The target is an NlpC/P60 family protein from Pasteurella multocida, possibly a single domain of it.

Target sequence: FMPAVTAIPDLYGRKFIHGMTDCYGFVRDWYQQELGIELPNYNRVDGWWNEGENLYVDNFENAGFYQVDDLQVGDMIVMQINATVPNHAGVYLGDGLIGHHLYGRFSSKDVYGQFYRDRTTHIMRHKKNTAQG

Starting minibinder sequence: RIDLIRRLLREGRFEEAEDEMNEFLFSRQERYVRRFERRHGREPTARDMRRYFREMDAYQPEFSKMAAEIRRLQ

The two are predicted to dock like this:
């Protein structure tokens, strides 16, 4: 039998597992749970955005995102943390908070502070989440 | 640690305040996980972490206000 609690209510507190419960997995599940929007599950093995190619924009555009210059709740924040290419993403929750799943940590809500803002490479908005901007 | 964050905000040291807020969040999660492992002899699951995140939600209104104020002042 399967535990009833493995699917939806537990956005936070997940262990990091590449290709499963990872930074993009958090974004996918947030979008499904909070907006009812199903994002594609890219079945590439770990680090498809870490392969040294700048393909993340194409993949995110195929998922329905486009780049913006401002912040709105639900925007995907793409970051580069201790890497030579973008390697992390989270969801802007409003009020200066980010929901994300940082490598080596449990998924969590954190302050979208200067550390993360300095390392943000793209802010991307989903076409289905563009009612306010 | 909260008192330090508030002092940093009053002094206009917004980047340091943000860093301390995140350090507070990270260190409390780490402490909770270590205590859980010591008490139960296993790593917590997402269900086990629900209590931790519920407790941290009690801090969230204050942290959200501080983060929003910093963004407004920048």
């Amino acid at each position: 039998f399967m535990p009833a609690v493995t699917a939806i209510p537990d956005l936070y507190g997940r262990k990091f597992i590449h290709g499963m419960t990872d930074c993009y997995g958090f974004v996918r599940d947030w979008y499904q749970q909070e907006l009812g929007i199903e994002l594609p599950n890219y079945n590439r093995v770990d680090g498809w955005w870490n392969e040294g190619e700048n393909l993340y924009v194409d993949n995110f555009e195929n998922a329905g995102f486009y780049q913006v210059d401002d912040l709105q709740v639900g925007d995907m924040i793409v970051m580069q943390i201790n890497a030579t290419v973008p390697n992390h993403a989270g969801v802007y929750l409003g009020d200066g908070l980010i929901g994300h799943h940082l490598y080596g940590r449990f998924s969590s809500k954190d302050v979208y502070g200067q550390f993360y803002r300095d390392r943000t490479t793209h802010i991307m908005r989903h076409k289905k989440n563009t009612a306010q901007g | 640690r909260i008192d330090l964050i508030r002092r940093l905000l009053r002094e206009g040291r917004f980047e340091e305040a943000e860093d301390e807020m995140n350090e507070f969040l990270f260190s409390r999660q780490e402490r909770y996980v270590r205590r859980f492992e010591r008490r139960h002899g296993r790593e917590p699951t997402a269900r086990d972490m629900r209590r931790y995140f519920r407790e941290m939600d009690a801090y969230q209104p204050e942290f959200s206000k501080m983060a929003a104020e910093i963004r407004r002042l920048q």

All structures and effects on binding described here are computer predictions, not measurements.

The first variant changes binder asparagine 22 to tyrosine, in helix 2. The model cannot place the starting design on the target with confidence, so Asn22 has no reliable partners. Predicted affinity decreases. The placement is still uncertain with tyrosine, leaving no contacts to explain the drop, and the starting sequence remains the working design.

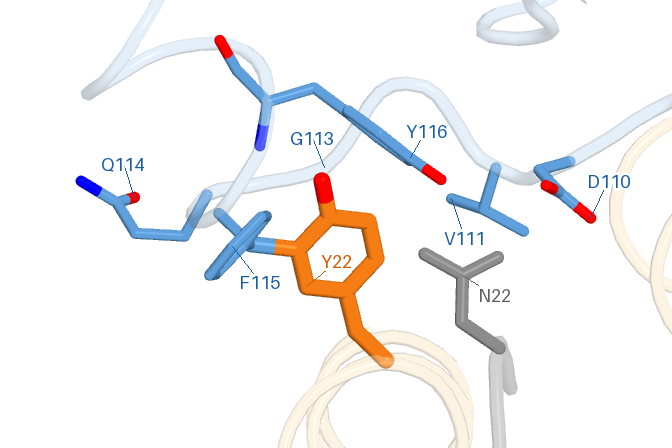
Asparagine 22 to tyrosine, with the old side chain in gray, the new one in orange and target residues, including Asp110, Val111 and Gln114, in blue. Each close-up shows one of several predicted models, with close polar atoms joined by dashes; the discussion ignores those that don't recur across predictions.

The next variant combines glutamate 15 to alanine, in helix 2, with arginine 50 to alanine, in helix 3. Neither old residue has contacts that can be trusted. This pair is predicted to bind better and becomes the working design. The binder now has a defined placement, with Ala15 against target Gln114 and Ala50 against target Asp10. Removing long, charged side chains may let the helices approach more closely, though either mutation could be responsible.

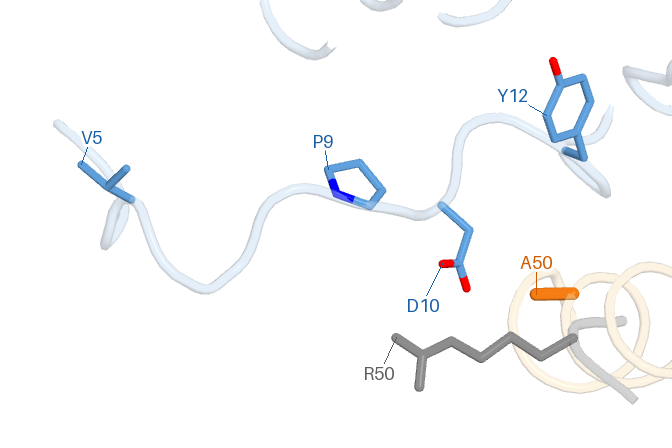
Arginine 50 to alanine, shown with target Val5, Pro9, Asp10 and Tyr12.

Leucine 25 to methionine is tried together with alanine 67 to lysine. Leu25, in helix 2, grazes target Lys109 and Asp110, while Ala67, in helix 3, rests against target Gly96. By the model, the variant is far less likely to bind. It no longer docks reliably and is dropped. Lysine may be too long for a spot so near the target backbone, but the methionine could also be at fault.

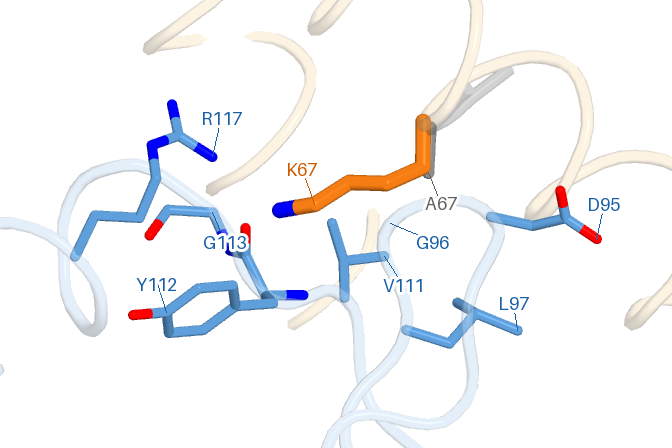
Alanine 67 to lysine, with the variant laid onto the earlier design's pose near target Asp95, Gly96 and Leu97.

Alanine 46 to asparagine alters a helix 3 residue that just brushes target Gly13. Predicted affinity increases, and the mutation joins the working design. Asn46 lies against target Arg14. The somewhat longer, polar side chain probably reaches an exposed loop that alanine could hardly use.

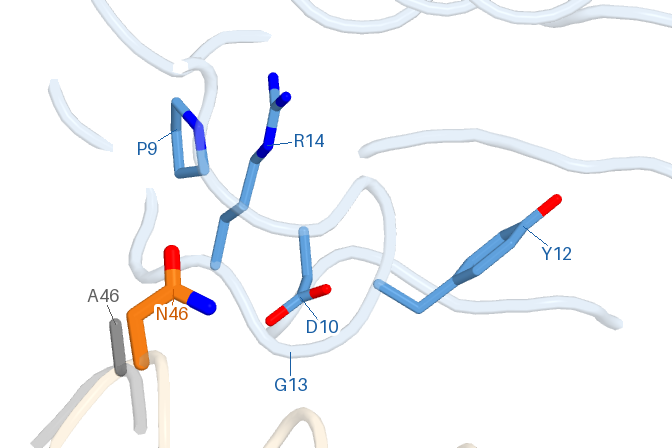
Asparagine in place of alanine 46, beside target Tyr12, Gly13 and Arg14.

Leucine 25 to valine is then paired with asparagine 46 to arginine. Leu25 has only light contact with target Lys109 and Asp110, and Asn46 leans on target Arg14. The result is predicted to bind much worse and is not kept. The model loses its confidence in where the binder sits. Arg46 would bring a positive charge close to that of Arg14, and valine is poorly suited to helices, so both are plausible causes.

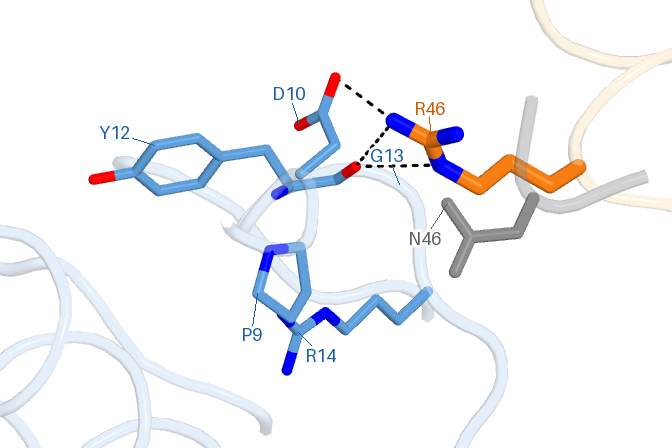
Asparagine 46 to arginine, with target Asp10, Tyr12, Gly13 and Arg14.

Glutamate 55 to glycine removes a helix 3 side chain that has no consistent contact with the target. Predicted affinity is essentially unchanged, and the working design keeps its glutamate. Gly55 finds no partner either. The position appears to lie outside the interface, and the model tolerates glycine there despite its tendency to loosen helices.

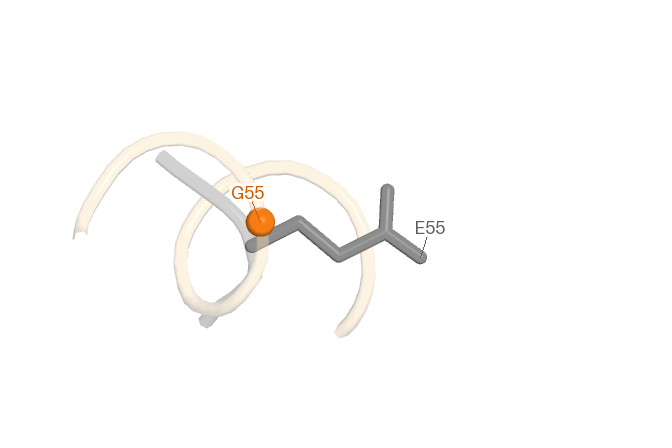
Glutamate 55 to glycine, with no target residue close enough to be drawn.

In helix 2, glutamine 29 to proline replaces a residue lying against target Phe106. This is expected to hurt badly, so Gln29 stays. Pro29 still meets Phe106, but other contacts shift: binder Phe26 reaches target Asp110, binder Gln60 reaches target Leu97 and Lys109, and binder Ala68 leaves target Asp95. Proline cannot donate the backbone hydrogen bond a helix needs, and the resulting distortion probably outweighs the added contacts.

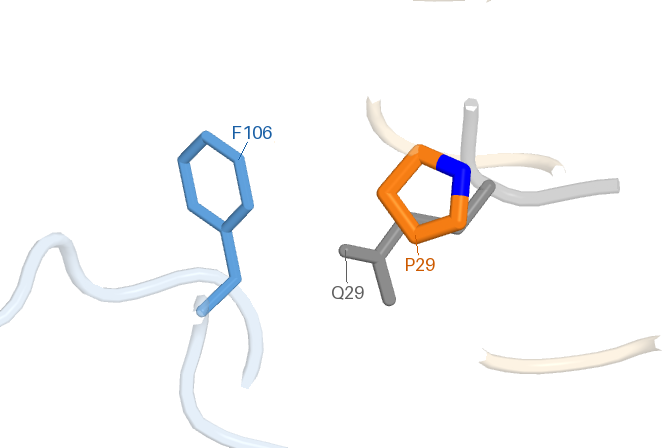
Proline replacing glutamine 29, next to target Phe106.

Arginine 54 to glutamate and alanine 68 to arginine both fall in helix 3. Arg54 forms a salt bridge with target Asp10, and Ala68 touches target Asp95. The variant is predicted to bind about as well as the working design, which stays as it is. Glu54 puts a negative charge beside Asp10, while Arg68 gains a salt bridge with Asp95. Binder Arg47 takes over the pairing with Asp10, and binder Asn46 hydrogen-bonds to the backbone of target Tyr12 and Gly13. The gains and losses may simply cancel.

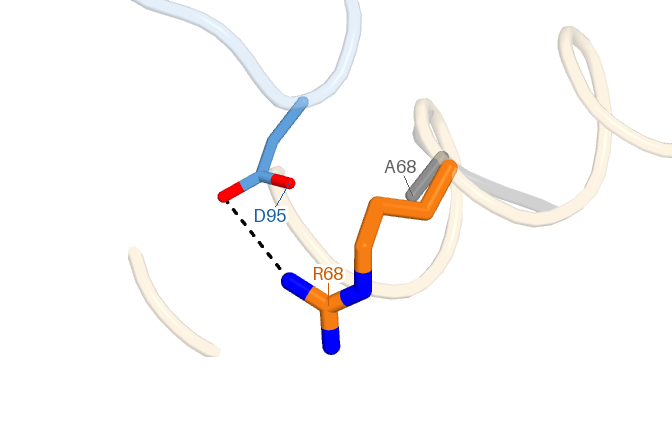
Alanine 68 to arginine, shown with target Asp95.

Another variant makes two mutations in helix 2, alanine 15 to valine and glutamate 18 to tyrosine. Ala15 sits against target Gln114. Glu18 contacts target Val111 and Gly113, hydrogen-bonds to the backbone of Gln114 and forms a salt bridge with Arg117. Predicted affinity decreases sharply, and both mutations are discarded. No dependable docking remains. Tyrosine lacks the charge behind Glu18's salt bridge, and either bulkier side chain could crowd this closely fitted patch.

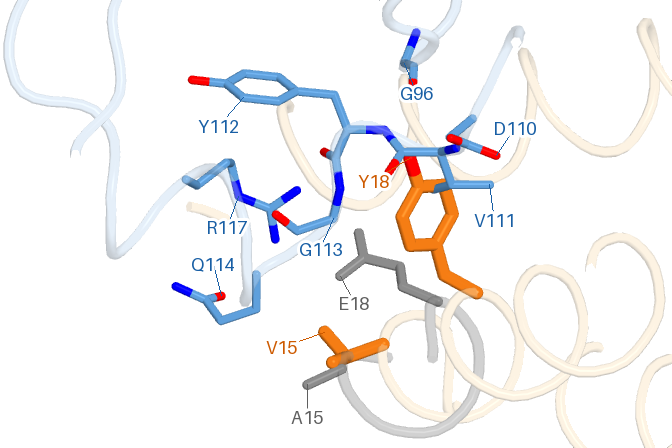
Glutamate 18 to tyrosine and alanine 15 to valine, with the variant laid onto the earlier design's pose near target Val111, Gly113, Gln114 and Arg117.

Leucine 25 to glutamine comes with glutamine 60 to glutamate. Leu25 skims target Lys109 and Asp110, and Gln60, in helix 3, has no lasting partner. The model rates this variant less likely to bind, and it is set aside. Gln25 touches target Asp110 and hydrogen-bonds to the Val111 backbone, while Glu60 meets target Leu97 and forms a salt bridge with Lys109. Binder Phe26 and Gln29 add bonds to target Arg105 and Phe106. However, binder Ala15, Asn22 and Met49 lose their packing against target Gln114, Val111 and Gly13, respectively. The new polar contacts seem to come at the cost of the overall fit.

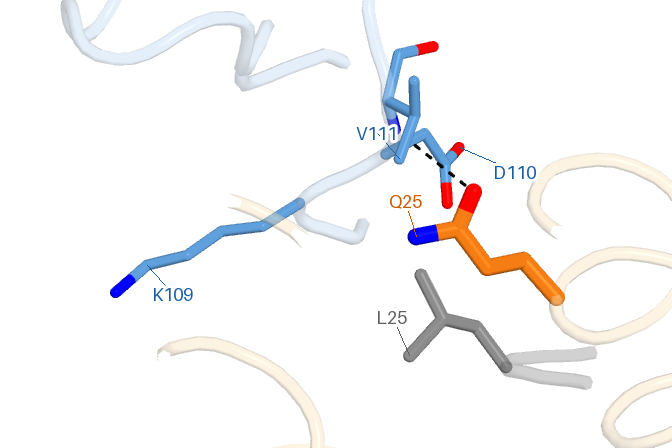
Leucine 25 to glutamine, with target Lys109, Asp110 and Val111.

Proline 44 to glutamine changes the loop leading into helix 3, where the proline makes only glancing contact with target Lys15. The mutation is expected to hurt a great deal, and Pro44 is retained. The binder's position on the target becomes uncertain. So slight a contact does not explain this; more likely, the rigid proline shapes the turn between the helices.

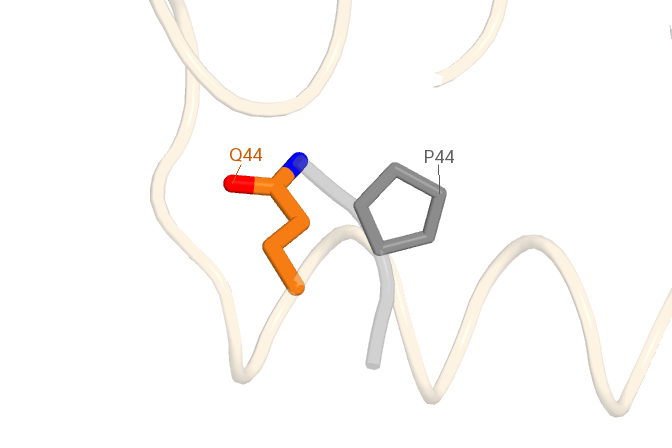
Proline 44 to glutamine, with the variant laid onto the earlier design's pose and no target residue close enough to be drawn.

Leucine 25 to valine is now tested alone, at the position that lightly touches target Lys109 and Asp110. It is predicted to bind far worse and is rejected. Once again the model cannot settle on a placement. Since Leu25 offers the target so little, its shape may matter mainly within the binder, which would fit the poor showing of the variants carrying methionine or glutamine. Valine alone is enough to cause a large drop, so the earlier pairing says little about Arg46.

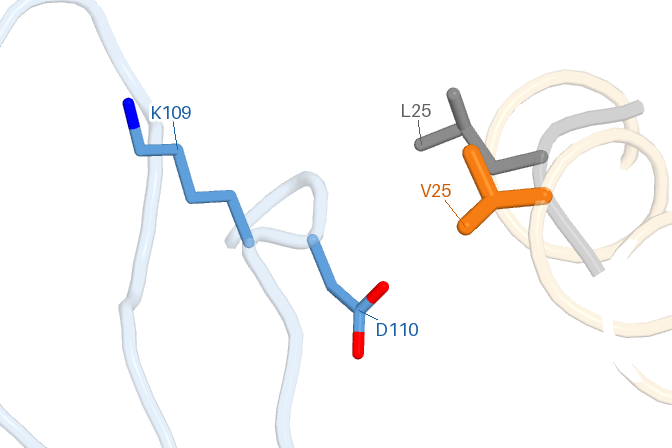
Valine in place of leucine 25, beside target Lys109 and Asp110.

Glutamine 60 to leucine puts a hydrophobic side chain at a helix 3 position with no regular target contact. Predicted affinity increases, and the working design takes on Leu60. The leucine lies against target Lys109, probably covering the nonpolar stem of that side chain. Binder Asn46 gains hydrogen bonds to the backbone of target Tyr12 and Gly13, and binder Ser64 gains one to the backbone of target Asp95. Binder Ala67 and Ala68 lose contact with target Gly96 and Asp95, suggesting that helix 3 settles a little differently.

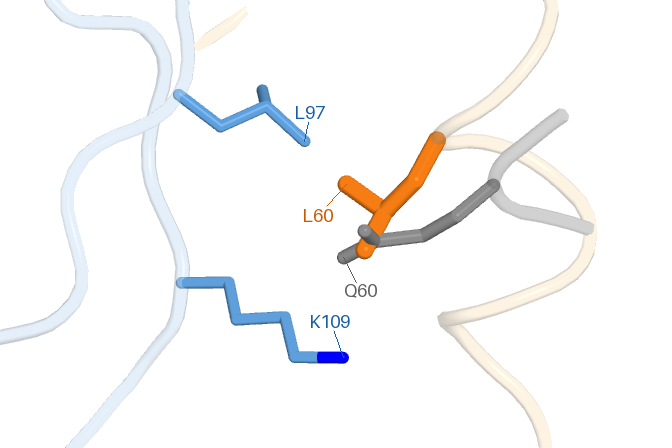
Glutamine 60 to leucine, shown with target Leu97 and Lys109.

Glutamine 29 to arginine is combined with phenylalanine 53 to methionine. Gln29 touches target Phe106, and Phe53, in helix 3, contacts target Tyr12, Gly13, Phe106 and Ser108. The pair is expected to help and is carried forward. Arg29 forms a salt bridge with target Asp110 and hydrogen-bonds to the Lys109 backbone, while Met53 keeps only Tyr12 and Gly13. Binder Leu60 now also reaches target Leu97. Target Arg117 loses its salt bridge with binder Glu18 and lies against the like-charged binder Arg71. The new pairing with Asp110 is a plausible source of the gain, but the flexible methionine may contribute too.

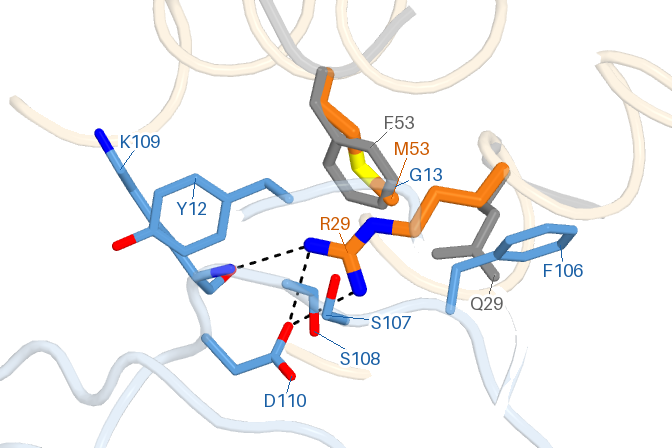
Phenylalanine 53 to methionine and glutamine 29 to arginine, with target Tyr12, Gly13, Phe106, Lys109 and Asp110.

Asparagine 22 to glycine strips away a side chain that rests on target Val111 and hydrogen-bonds to its backbone. The model finds this variant much less likely to bind, so Asn22 stays. Gly22 makes no consistent contact, and a new hydrogen bond from binder Arg29 to target Ser108 does not compensate. Together with the earlier tyrosine result, this suggests the site needs a compact polar side chain. Glycine may also weaken the helix.

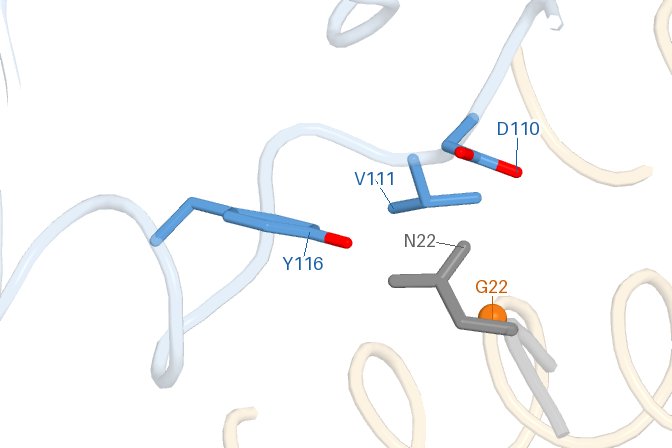
Asparagine 22 to glycine, near target Asp110, Val111 and Tyr116.

Serine 64 to lysine lengthens a helix 3 residue that touches target Asp95 and hydrogen-bonds to its backbone. Predicted affinity decreases steeply, and the serine is kept. Lys64 forms a salt bridge with Asp95, and binder Glu18 regains its own with target Arg117. The backbone hydrogen bond is gone, however, and binder Phe63 and Arg71 lose contact with target Val111 and Arg117. The longer side chain probably holds the helix away from the surface, despite its complementary charge.

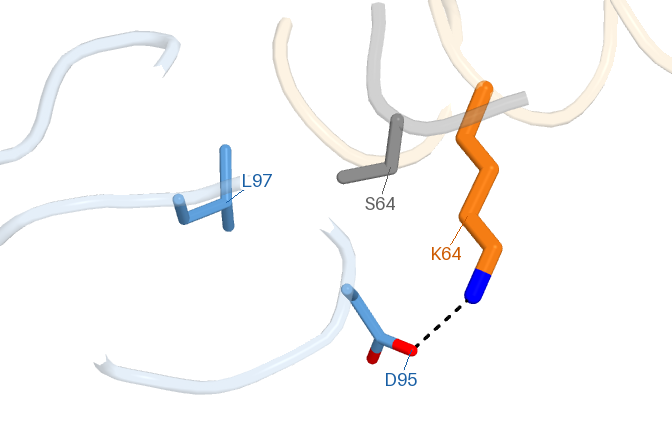
Lysine replacing serine 64, with target Asp95 and Leu97.

Glutamate 30 to aspartate is tried with leucine 60 to tyrosine. Glu30, in helix 2, grazes target Phe106, and Leu60 contacts target Leu97 and Lys109. This combination is predicted to bind worse and is not adopted. Asp30 has no steady partner. Tyr60 stays against Lys109 and hydrogen-bonds to its backbone but loses Leu97. Target Arg117 again pairs with binder Glu18 and parts from binder Arg71. Poorer hydrophobic packing at position 60 or aspartate's weaker preference for helices could account for the decline.

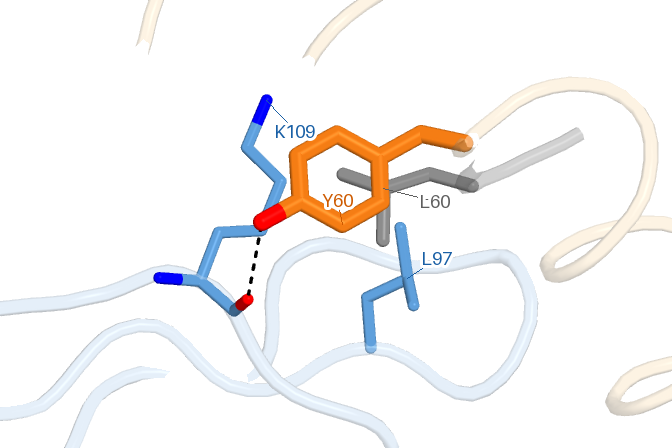
Leucine 60 to tyrosine, beside target Leu97 and Lys109.

Arginine 47 to histidine accompanies serine 64 to tyrosine, both in helix 3. Arg47 just reaches target Asp10, and Ser64 hydrogen-bonds to the backbone of target Asp95. These mutations are expected to hurt, and the working design is unchanged. His47 keeps the faint contact with Asp10, while Tyr64 lies against target Leu97 and gives up the hydrogen bond. Binder Leu60 loses Leu97 and Lys109, and binder Phe63 loses target Val111, although binder Glu18, Ala68 and Arg71 gain contacts. As with lysine, bulk at position 64 seems to displace its neighbors, but an effect of His47 cannot be excluded.

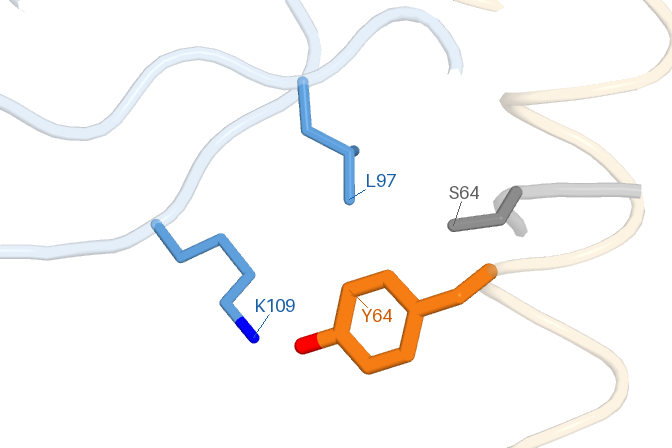
Serine 64 to tyrosine, with the old binder laid onto the new pose near target Leu97 and Lys109.

The best design overall carries Ala15, Arg29, Asn46, Ala50, Met53 and Leu60. It is predicted to bind far better than the starting design, with a confidently modelled interface.

Final sequence: RIDLIRRLLREGRFAEAEDEMNEFLFSRRERYVRRFERRHGREPTNRDMARYMREMDAYLPEFSKMAAEIRRLQ

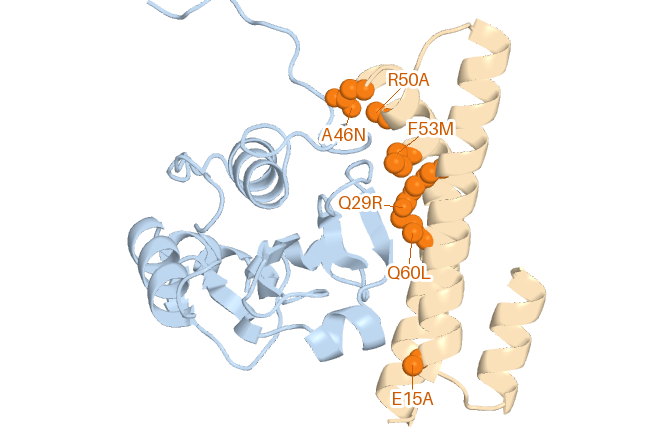
The whole final complex, with the target in pale blue, the binder in pale orange and the side chains that differ from the start as orange spheres.

The predictions favor a binder that lays two helices across the target's strand at Lys109 to Val111 and the loops nearby. In helix 2, that means a compact polar residue at position 22, where asparagine bonds to the target Val111 backbone. Small Ala15 and acidic Glu18 suit the patch around target Gln114, and Arg29 complements target Asp110, though these three choices were tested only alongside other mutations. Binder Met21, Phe26 and Val33 add packing against target Val111, Arg105 and Phe106.

In helix 3, the model favors polar Asn46 at the backbone of target Tyr12 and Gly13, with small Ala50 and hydrophobic Met49 and Met53 along the same loop. Position 60 does best with leucine against target Leu97 and Lys109, and position 64 with a small hydrogen-bonding residue at target Asp95. Binder Glu43, Arg54 and Asp57 form salt bridges with target Lys15, Asp10 and Lys109, respectively.

The predictions argue against bulk at position 64, proline at 29, glycine at 22, and replacing Leu25 or Pro44, which matter despite hardly touching the target. An added salt bridge or hydrogen bond is not expected to help if it costs the close fit around it.